Our target is a putative lumazine-binding protein from Comamonadaceae, possibly a single domain of it.

Its sequence is: MRQDNIRGEVIGNLPAAVERYFQLMYDCDVAQFDNVFHPTAQLHGFTDDALVVWPTSAYREILATRISPMNSGAPREQEILLIDVVSSRQAMVKVRVRINQKVFVDHLGYLRTDEGWRITSKAFHLEGSAP

The site spans helices, strands and loops, mixing greasy side chains such as Trp54, Ile67 and Phe124 with polar ones such as Asp48, Asn71 and Lys102.

We start from this 78-residue helical minibinder: RKLMREWTVDEFTRELRILAREIKEKLENGGEDMSEDSRREAERLLREARRVLRDGSDDKEELKDLVVFIFNALNPHN

The predicted pose of the binder on its target:
Amino acid sequence: MRQDNIRGEVIGNLPAAVERYFQLMYDCDVAQFDNVFHPTAQLHGFTDDALVVWPTSAYREILATRISPMNSGAPREQEILLIDVVSSRQAMVKVRVRINQKVFVDHLGYLRTDEGWRITSKAFHLEGSAP
Amino acid sequence: RKLMREWTVDEFTRELRILAREIKEKLENGGEDMSEDSRREAERLLREARRVLRDGSDDKEELKDLVVFIFNALNPHN
């Protein structure tokens, strides 16, 4: 009897969850927001050298008003830099995402519930600009 | 809702004029609360918007880039 791929079972649909995040960053379709972010999620980052903290309600509104990369015709550029799997219920994913002319590096904290993998924490960093 | 790829030069120019006014107001009313890098970028964008609006432009890509850049400077969230 061949053992199933235990690593594959542990990370299961995690790559699909990360793709849902990339799609949301590209099209800013907030109808999909709850499929990407857990309702309790918080986002942290620095804007103008000050720490900001956003609950999901604030970030949903930011996405709803943003000029999405899809709308502006900006190149879709995204990559996974690291997947750090802790268990079948917890992982951290480091990504790079282009949002229009800016490039961000995110640490995405994922937890898996009966509803699937969703982000419970996002820490973002402006890495630089793109042409 | 009309996608930017469908906008005309006139529509881009109108939006750029609006955004140039808004970023000027941000610099005048809240410039001291901005980081040095953010303030310098906003000043650069305002100068570039003024130049493009003064000289005129038929380059939709140039106009689009400025519209998006200024919008992002006004809404620096991610």
């Amino acid at each position: 009897m061949r053992q199933d791929n235990i690593r594959g079972e542990v990370i299961g649909n995690l790559p699909a969850a990360v793709e849902r995040y990339f799609q949301l960053m590209y099209d800013c379709d907030v109808a999909q927001f709850d499929n990407v972010f857990h309702p309790t999620a918080q986002l942290h980052g620095f804007t103008d050298d000050a720490l900001v903290v956003w609950p999901t309600s604030a970030y949903r509104e930011i996405l709803a008003t943003r000029i999405s990369p899809m709308n502006s015709g900006a190149p879709r550029e995204q990559e996974i830099l690291l997947i750090d799997v802790v268990s079948s219920r917890q992982a951290m994913v480091k990504v790079r995402v282009r949002i229009n002319q800016k490039v961000f590096v995110d640490h995405l904290g994922y937890l898996r519930t009966d509803e699937g993998w969703r982000i419970t924490s996002k820490a973002f960093h402006l890495e630089g600009s793109a042409p | 809702r009309k996608l930017m790829r469908e906008w005309t030069v006139d529509e881009f120019t109108r939006e750029l004029r609006i955004l140039a006014r808004e970023i000027k107001e941000k610099l005048e009313n809240g410039g001291e609360d901005m980081s040095e890098d953010s303030r310098r970028e906003a000043e650069r964008l305002l100068r570039e918007a003024r130049r493009v609006l003064r000289d005129g432009s038929d380059d939709k890509e140039e106009l689009k880039d400025l519209v998006v850049f200024i919008f992002n400077a006004l809404n620096p969230h991610n």

Every structure and verdict here is computed, and none has been measured. Each trial mutates the baseline, our best design so far.

The first trial makes Asn72Gln and His77Val. The binder's Asn72 only grazes the target's Asn100, Gln101 and Lys102, while His77 rests against target Trp54 and Ile62. The pair comes out far ahead in the prediction and becomes the baseline. Gln72 hydrogen-bonds to the target backbone at Ile99, Gln101 and Lys102, probably thanks to its extra reach, and Val77 nestles against Trp54 and Phe124. Binder Glu41 also gains a salt bridge to Lys102. Neither mutation can claim the credit alone.

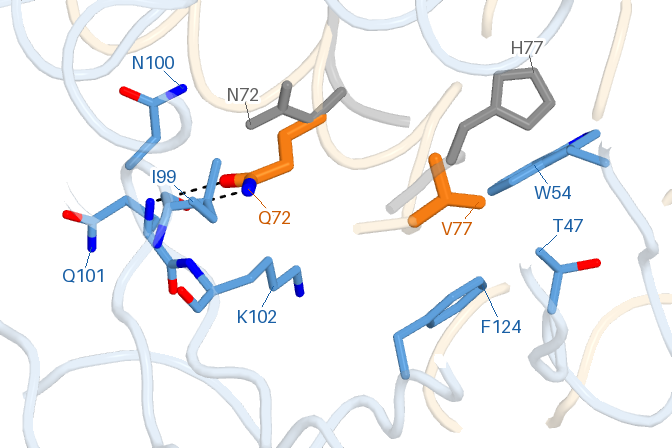
Asn72Gln and His77Val near target Trp54, Lys102 and Phe124, with old side chains gray, new ones orange and target residues blue. These views use one predicted model apiece and draw its polar contacts as dashes; the text follows the consensus of the predictions, so the two can differ.

Next comes Asn78Ile, at the binder's C-terminus. The asparagine hydrogen-bonds to the target's Tyr21, Arg66 and Asp106, and lies against Ile99, Phe104 and Phe124. The change is predicted to be severely damaging. Isoleucine finds target Trp54 and Tyr59, but the side-chain hydrogen bonds vanish. Despite its aromatic lining, this pocket seems to need a polar group.

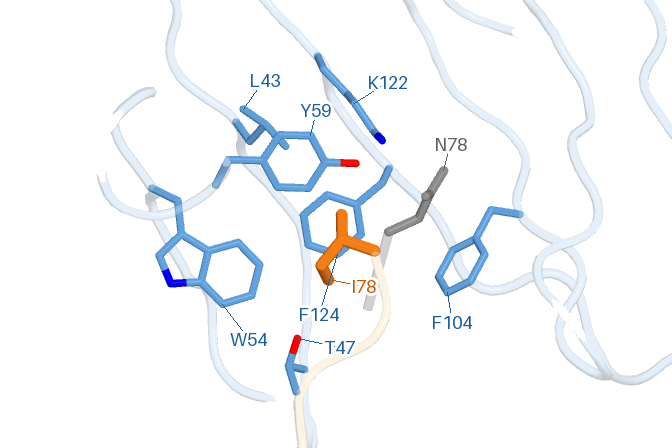
Asn78Ile among target Trp54, Tyr59, Phe104 and Phe124.

Now take Glu41Asn with Pro76Glu. Glu41, in the binder's second helix, holds the salt bridge to target Lys102, and Pro76, in its tail, brushes Thr47, Phe104 and Phe124. By the model, this variant is much less likely to bind. Glu76 takes over the salt bridge but sits close to the target's Asp48, where like charges may repel, and binder Ser35 loses its hold on that aspartate.

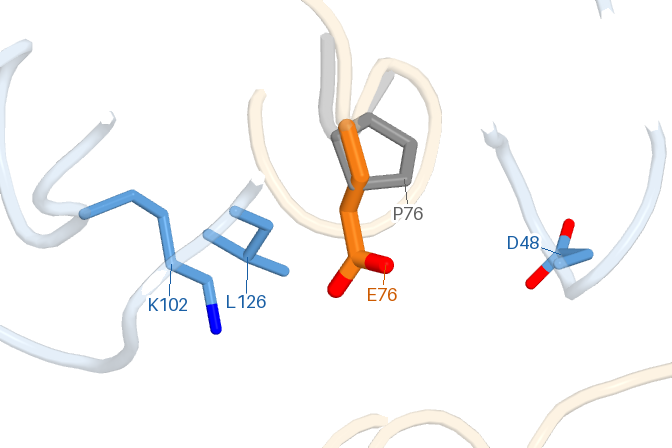
Pro76Glu with target Asp48 and Lys102.

The fourth trial pairs Met4Ser with Ser35Thr, both in binder loops. Met4 leans on the target's Asn71 and Ser72, and Ser35 hydrogen-bonds to Asp48. The prediction puts the pair behind. Thr35 keeps the bond to Asp48 and adds one through its backbone, whereas little Ser4 makes no lasting contact. That points to the missing methionine, without proving it.

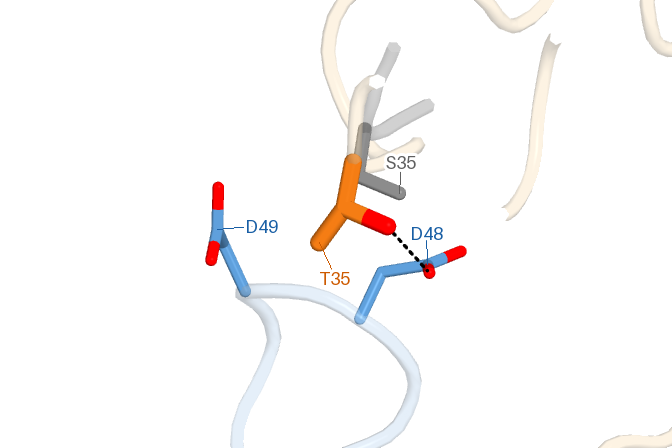
Ser35Thr beside target Asp48 and Asp49.

Then we have Phe71Asp, in the binder's third helix, where the ring lies against target Arg66 and Ile67. This mutation is predicted to be damaging. Aspartate still touches Ile67 and hydrogen-bonds to its backbone, but the contact with Arg66 goes, as does binder Asn78's bond to that arginine. In this baseline, the new bond apparently cannot repay those losses.

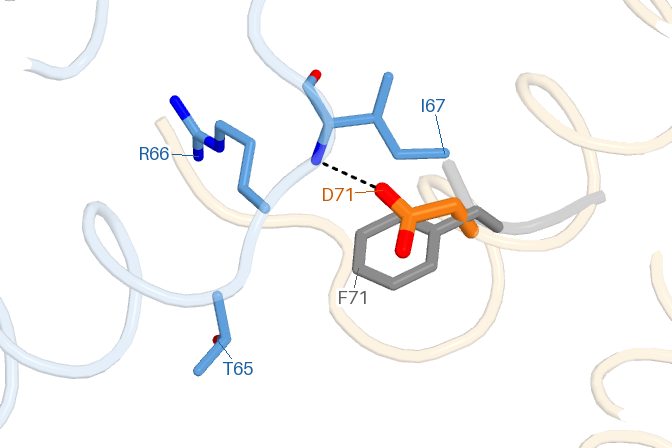
Phe71Asp with target Thr65, Arg66 and Ile67.

Staying on that helix, we try Lys64Arg and Val68Asn. Lys64 hydrogen-bonds to the backbone of target Ser72, and Val68 sits against Ile67, Ser72 and Asn100. The result falls far behind in the prediction. Both new side chains merely skim the target, so losing the hydrogen bond, the snug nonpolar fit, or both could be responsible.

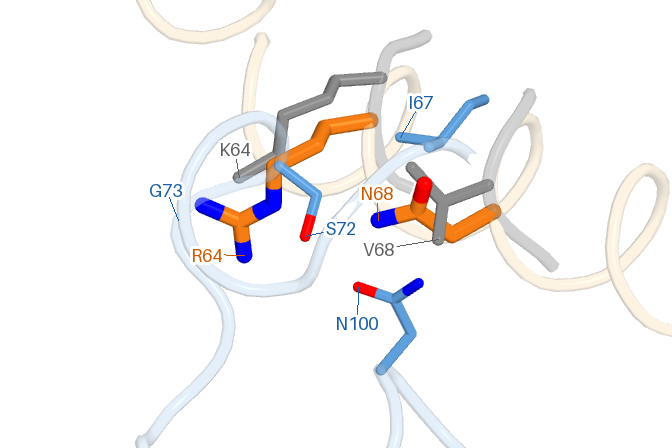
Lys64Arg and Val68Asn near target Ile67, Ser72 and Asn100.

The seventh trial combines Leu3Ala and Phe71Met. The binder's Leu3 hardly reaches target Asn71, while Phe71 covers Arg66 and Ile67. The model rates this design less likely to bind. Ala3 remains marginal, and Met71 keeps Ile67 but not Arg66. A flexible chain may replace the flat ring poorly here, though the alanine could contribute too.

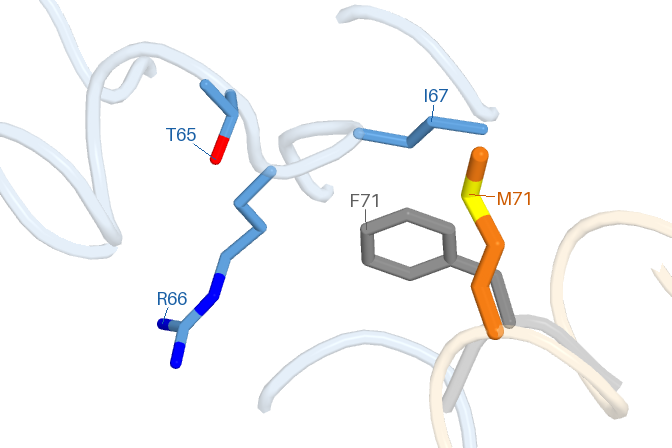
Phe71Met with target Thr65, Arg66 and Ile67.

What about Met4Leu with Phe71Ile? These replace the binder's contacts with Asn71 and Ser72 at one spot, and with Arg66 and Ile67 at the other. The variant comes out behind in the prediction. Leu4 keeps target Asn71 and trades Ser72 for Ile67, while Ile71 scarcely meets the target. Shape may matter more than greasiness alone.

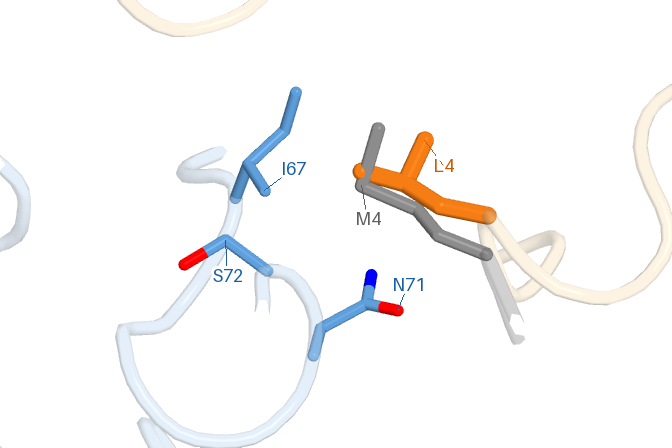
Met4Leu among target Ile67, Asn71 and Ser72.

We turn to Asp33Glu and Val68Pro. Asp33, ending the binder's first helix, just skirts target Asp48, and Val68 is seated against Ile67, Ser72 and Asn100. The pair is predicted to be highly damaging, and the model cannot place the binder with confidence. Proline lacks the backbone NH that a helix relies on, making it the likelier culprit.

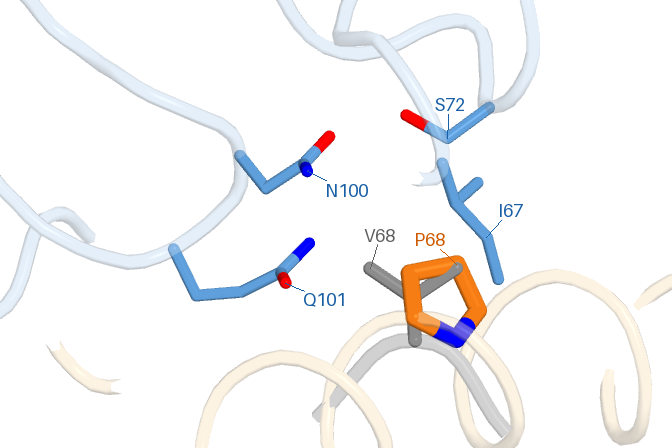
Val68Pro with target Ile67, Ser72, Asn100 and Gln101.

The tenth trial is Pro76Leu alone, replacing a binder residue in light contact with target Thr47, Phe104 and Phe124. By the model, binding becomes less likely. Leucine gains contact with Lys102, so the contacts don't explain the setback. Perhaps proline's rigidity helps position the tail.

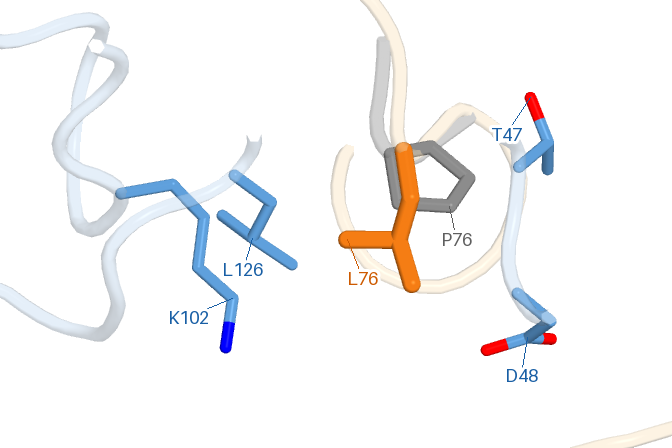
Pro76Leu near target Thr47, Asp48 and Lys102.

Next is Phe69Gly, removing a ring on the binder's third helix that rests on target Gln101. This is predicted to be advantageous, and we carry it forward. Glycine itself hardly touches Gln101, but the backbone of binder Asp65 now hydrogen-bonds to it, and Ser35 gains a backbone bond to Asp48, although Gln72 loses its bond to Lys102. Glycine is usually unfavorable in a helix, so relief of crowding is a plausible explanation.

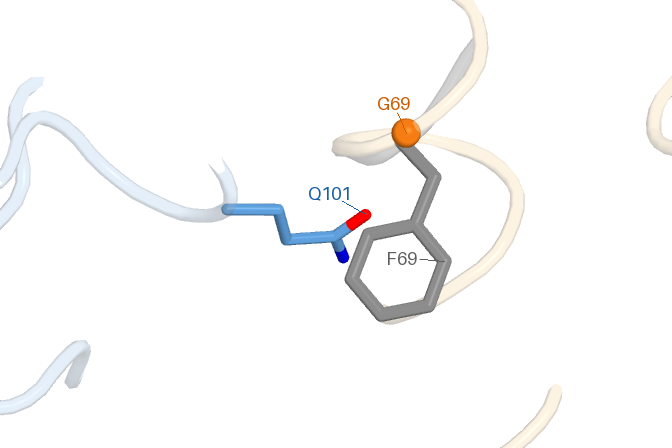
Phe69Gly beside target Gln101.

From here we try Ser35Asp and Lys64Asn. The binder's Ser35 hydrogen-bonds to target Asp48, and Lys64 to the backbone of Ser72. The prediction leaves this variant far behind, with no trustworthy placement on the target. Asp35 would face another negative charge, and Asn64 may be too short to reach Ser72. Either could be enough.

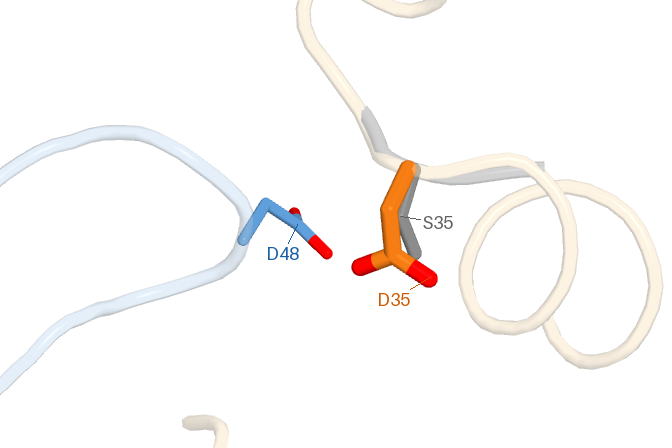
Ser35Asp beside target Asp48, with the variant laid onto the baseline's pose.

The thirteenth trial, Lys2Tyr, changes a residue near the binder's N-terminus that only brushes target Asn71. It is predicted to be damaging. Tyrosine is just as peripheral, yet binder Ser35 loosens on Asp48 and Asn78 leaves Ile99. The local contacts offer no clear reason for those distant effects.

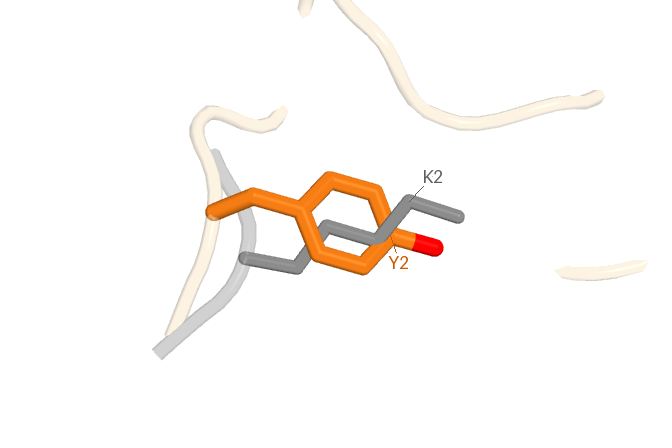
Lys2Tyr, with no target residue close enough to be drawn.

Now consider Met34Glu with Val77Tyr. Binder Met34 sits at the fringe of target Asp48, and Val77 lies against Trp54 and Phe124. The pair is predicted to be tolerated, finishing about level, so the baseline stays. Glu34 remains at the fringe. Tyr77 extends to target Thr47 and Ile62, while binder Asn78 loses Phe124. There seems to be room for a ring, with no evident net gain.

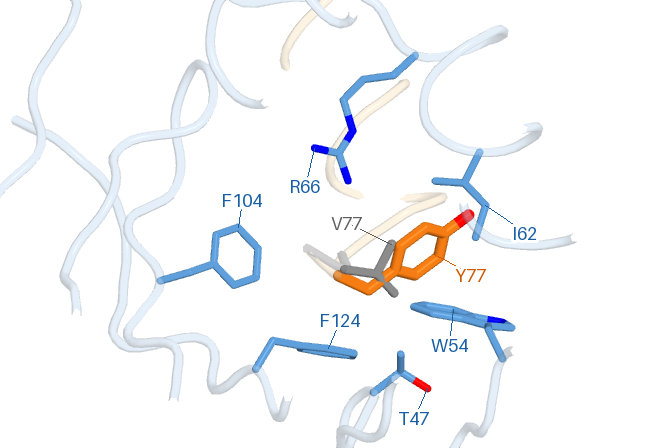
Val77Tyr among target Thr47, Trp54, Ile62 and Phe124.

The following trial brings together Ser35Thr and Phe71Asp. The serine bonds to target Asp48, and the phenylalanine lies on Arg66 and Ile67. Together they come out ahead in the prediction and give us a new baseline. Thr35 preserves the bonds to Asp48, Asp71 still touches Ile67, and binder Gln72 regains its bond to Lys102. Both mutations appeared in losing designs earlier. Their pairing, or the presence of Gly69, may make the difference, but we cannot separate those effects.

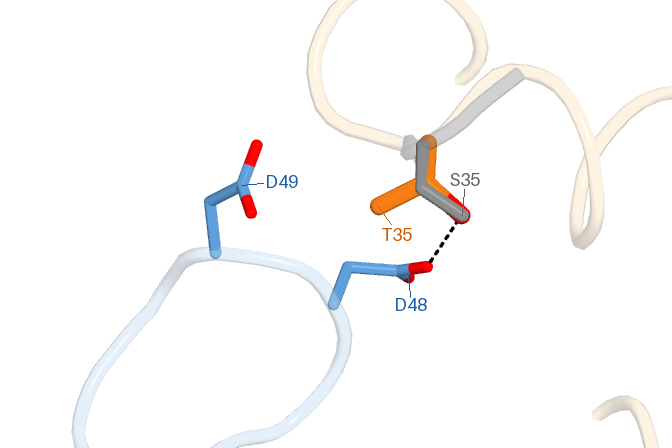
Ser35Thr with target Asp48 and Asp49.

Then come Val67Ala and Val68Gly, on the binder's third helix. Val67 grazes target Ile67, and Val68 now rests against Asn100 and Gln101. The model finds this variant far less likely to bind. The binder shifts, Gly68 gives up the valine's contacts, and Met4 leaves target Asn71. Lost packing is a likely cause, and consecutive glycines may also weaken the helix.

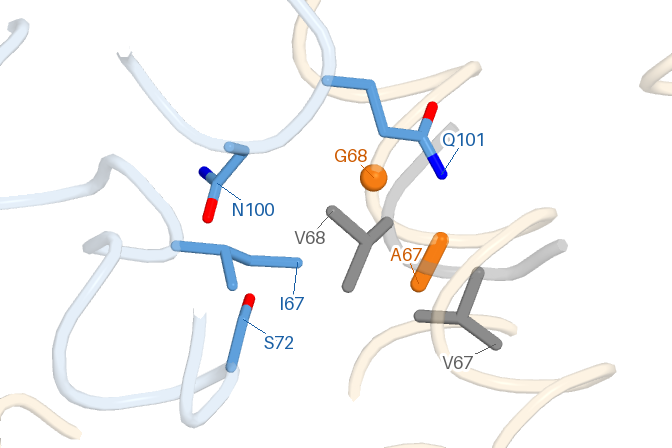
Val67Ala and Val68Gly near target Ile67, Asn100 and Gln101.

The best design overall is therefore the fifteenth trial's, carrying Ser35Thr, Phe69Gly, Phe71Asp, Asn72Gln and His77Val. It comes out far ahead of the start in the prediction, with a confidently modelled interface.

Its sequence is: RKLMREWTVDEFTRELRILAREIKEKLENGGEDMTEDSRREAERLLREARRVLRDGSDDKEELKDLVVGIDQALNPVN

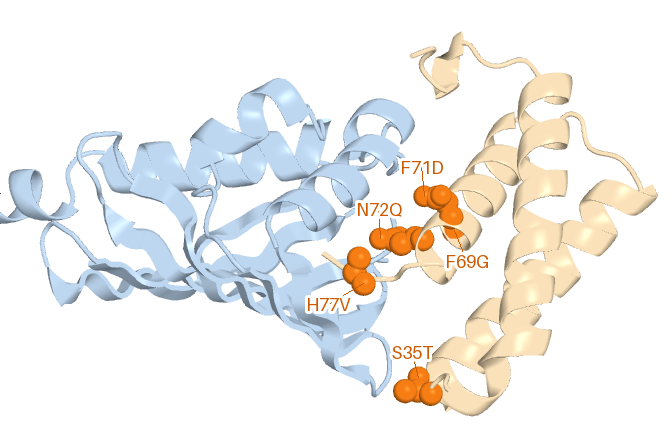
The final complex, with the target pale blue, the binder pale orange and side chains that differ from the start as orange spheres.

So what does this target want? The predictions favor a binder tail with Asn78 bonding to target Tyr21, Tyr59, Arg66 and Asp106, valine or possibly tyrosine at 77 against Trp54 and Phe124, and proline at 76. Along the third helix, they favor Gln72 reaching the target backbone from Ile99 to Lys102, a compact nonpolar Val68, Lys64 reaching Ser72, and glycine over phenylalanine at 69. Position 71 depends on context, with aspartate favored only alongside Thr35 and Gly69. Around the edges, the favored designs keep a small hydroxyl side chain at 35 for target Asp48, Glu41 for Lys102, and Met4 against Asn71.

The predictions argue against a greasy residue at 78, acids at 35 or 76 close to Asp48, and asparagine, proline or glycine at 68. Apart from the lesson at 78, those warnings come from paired mutations, so hold them more loosely.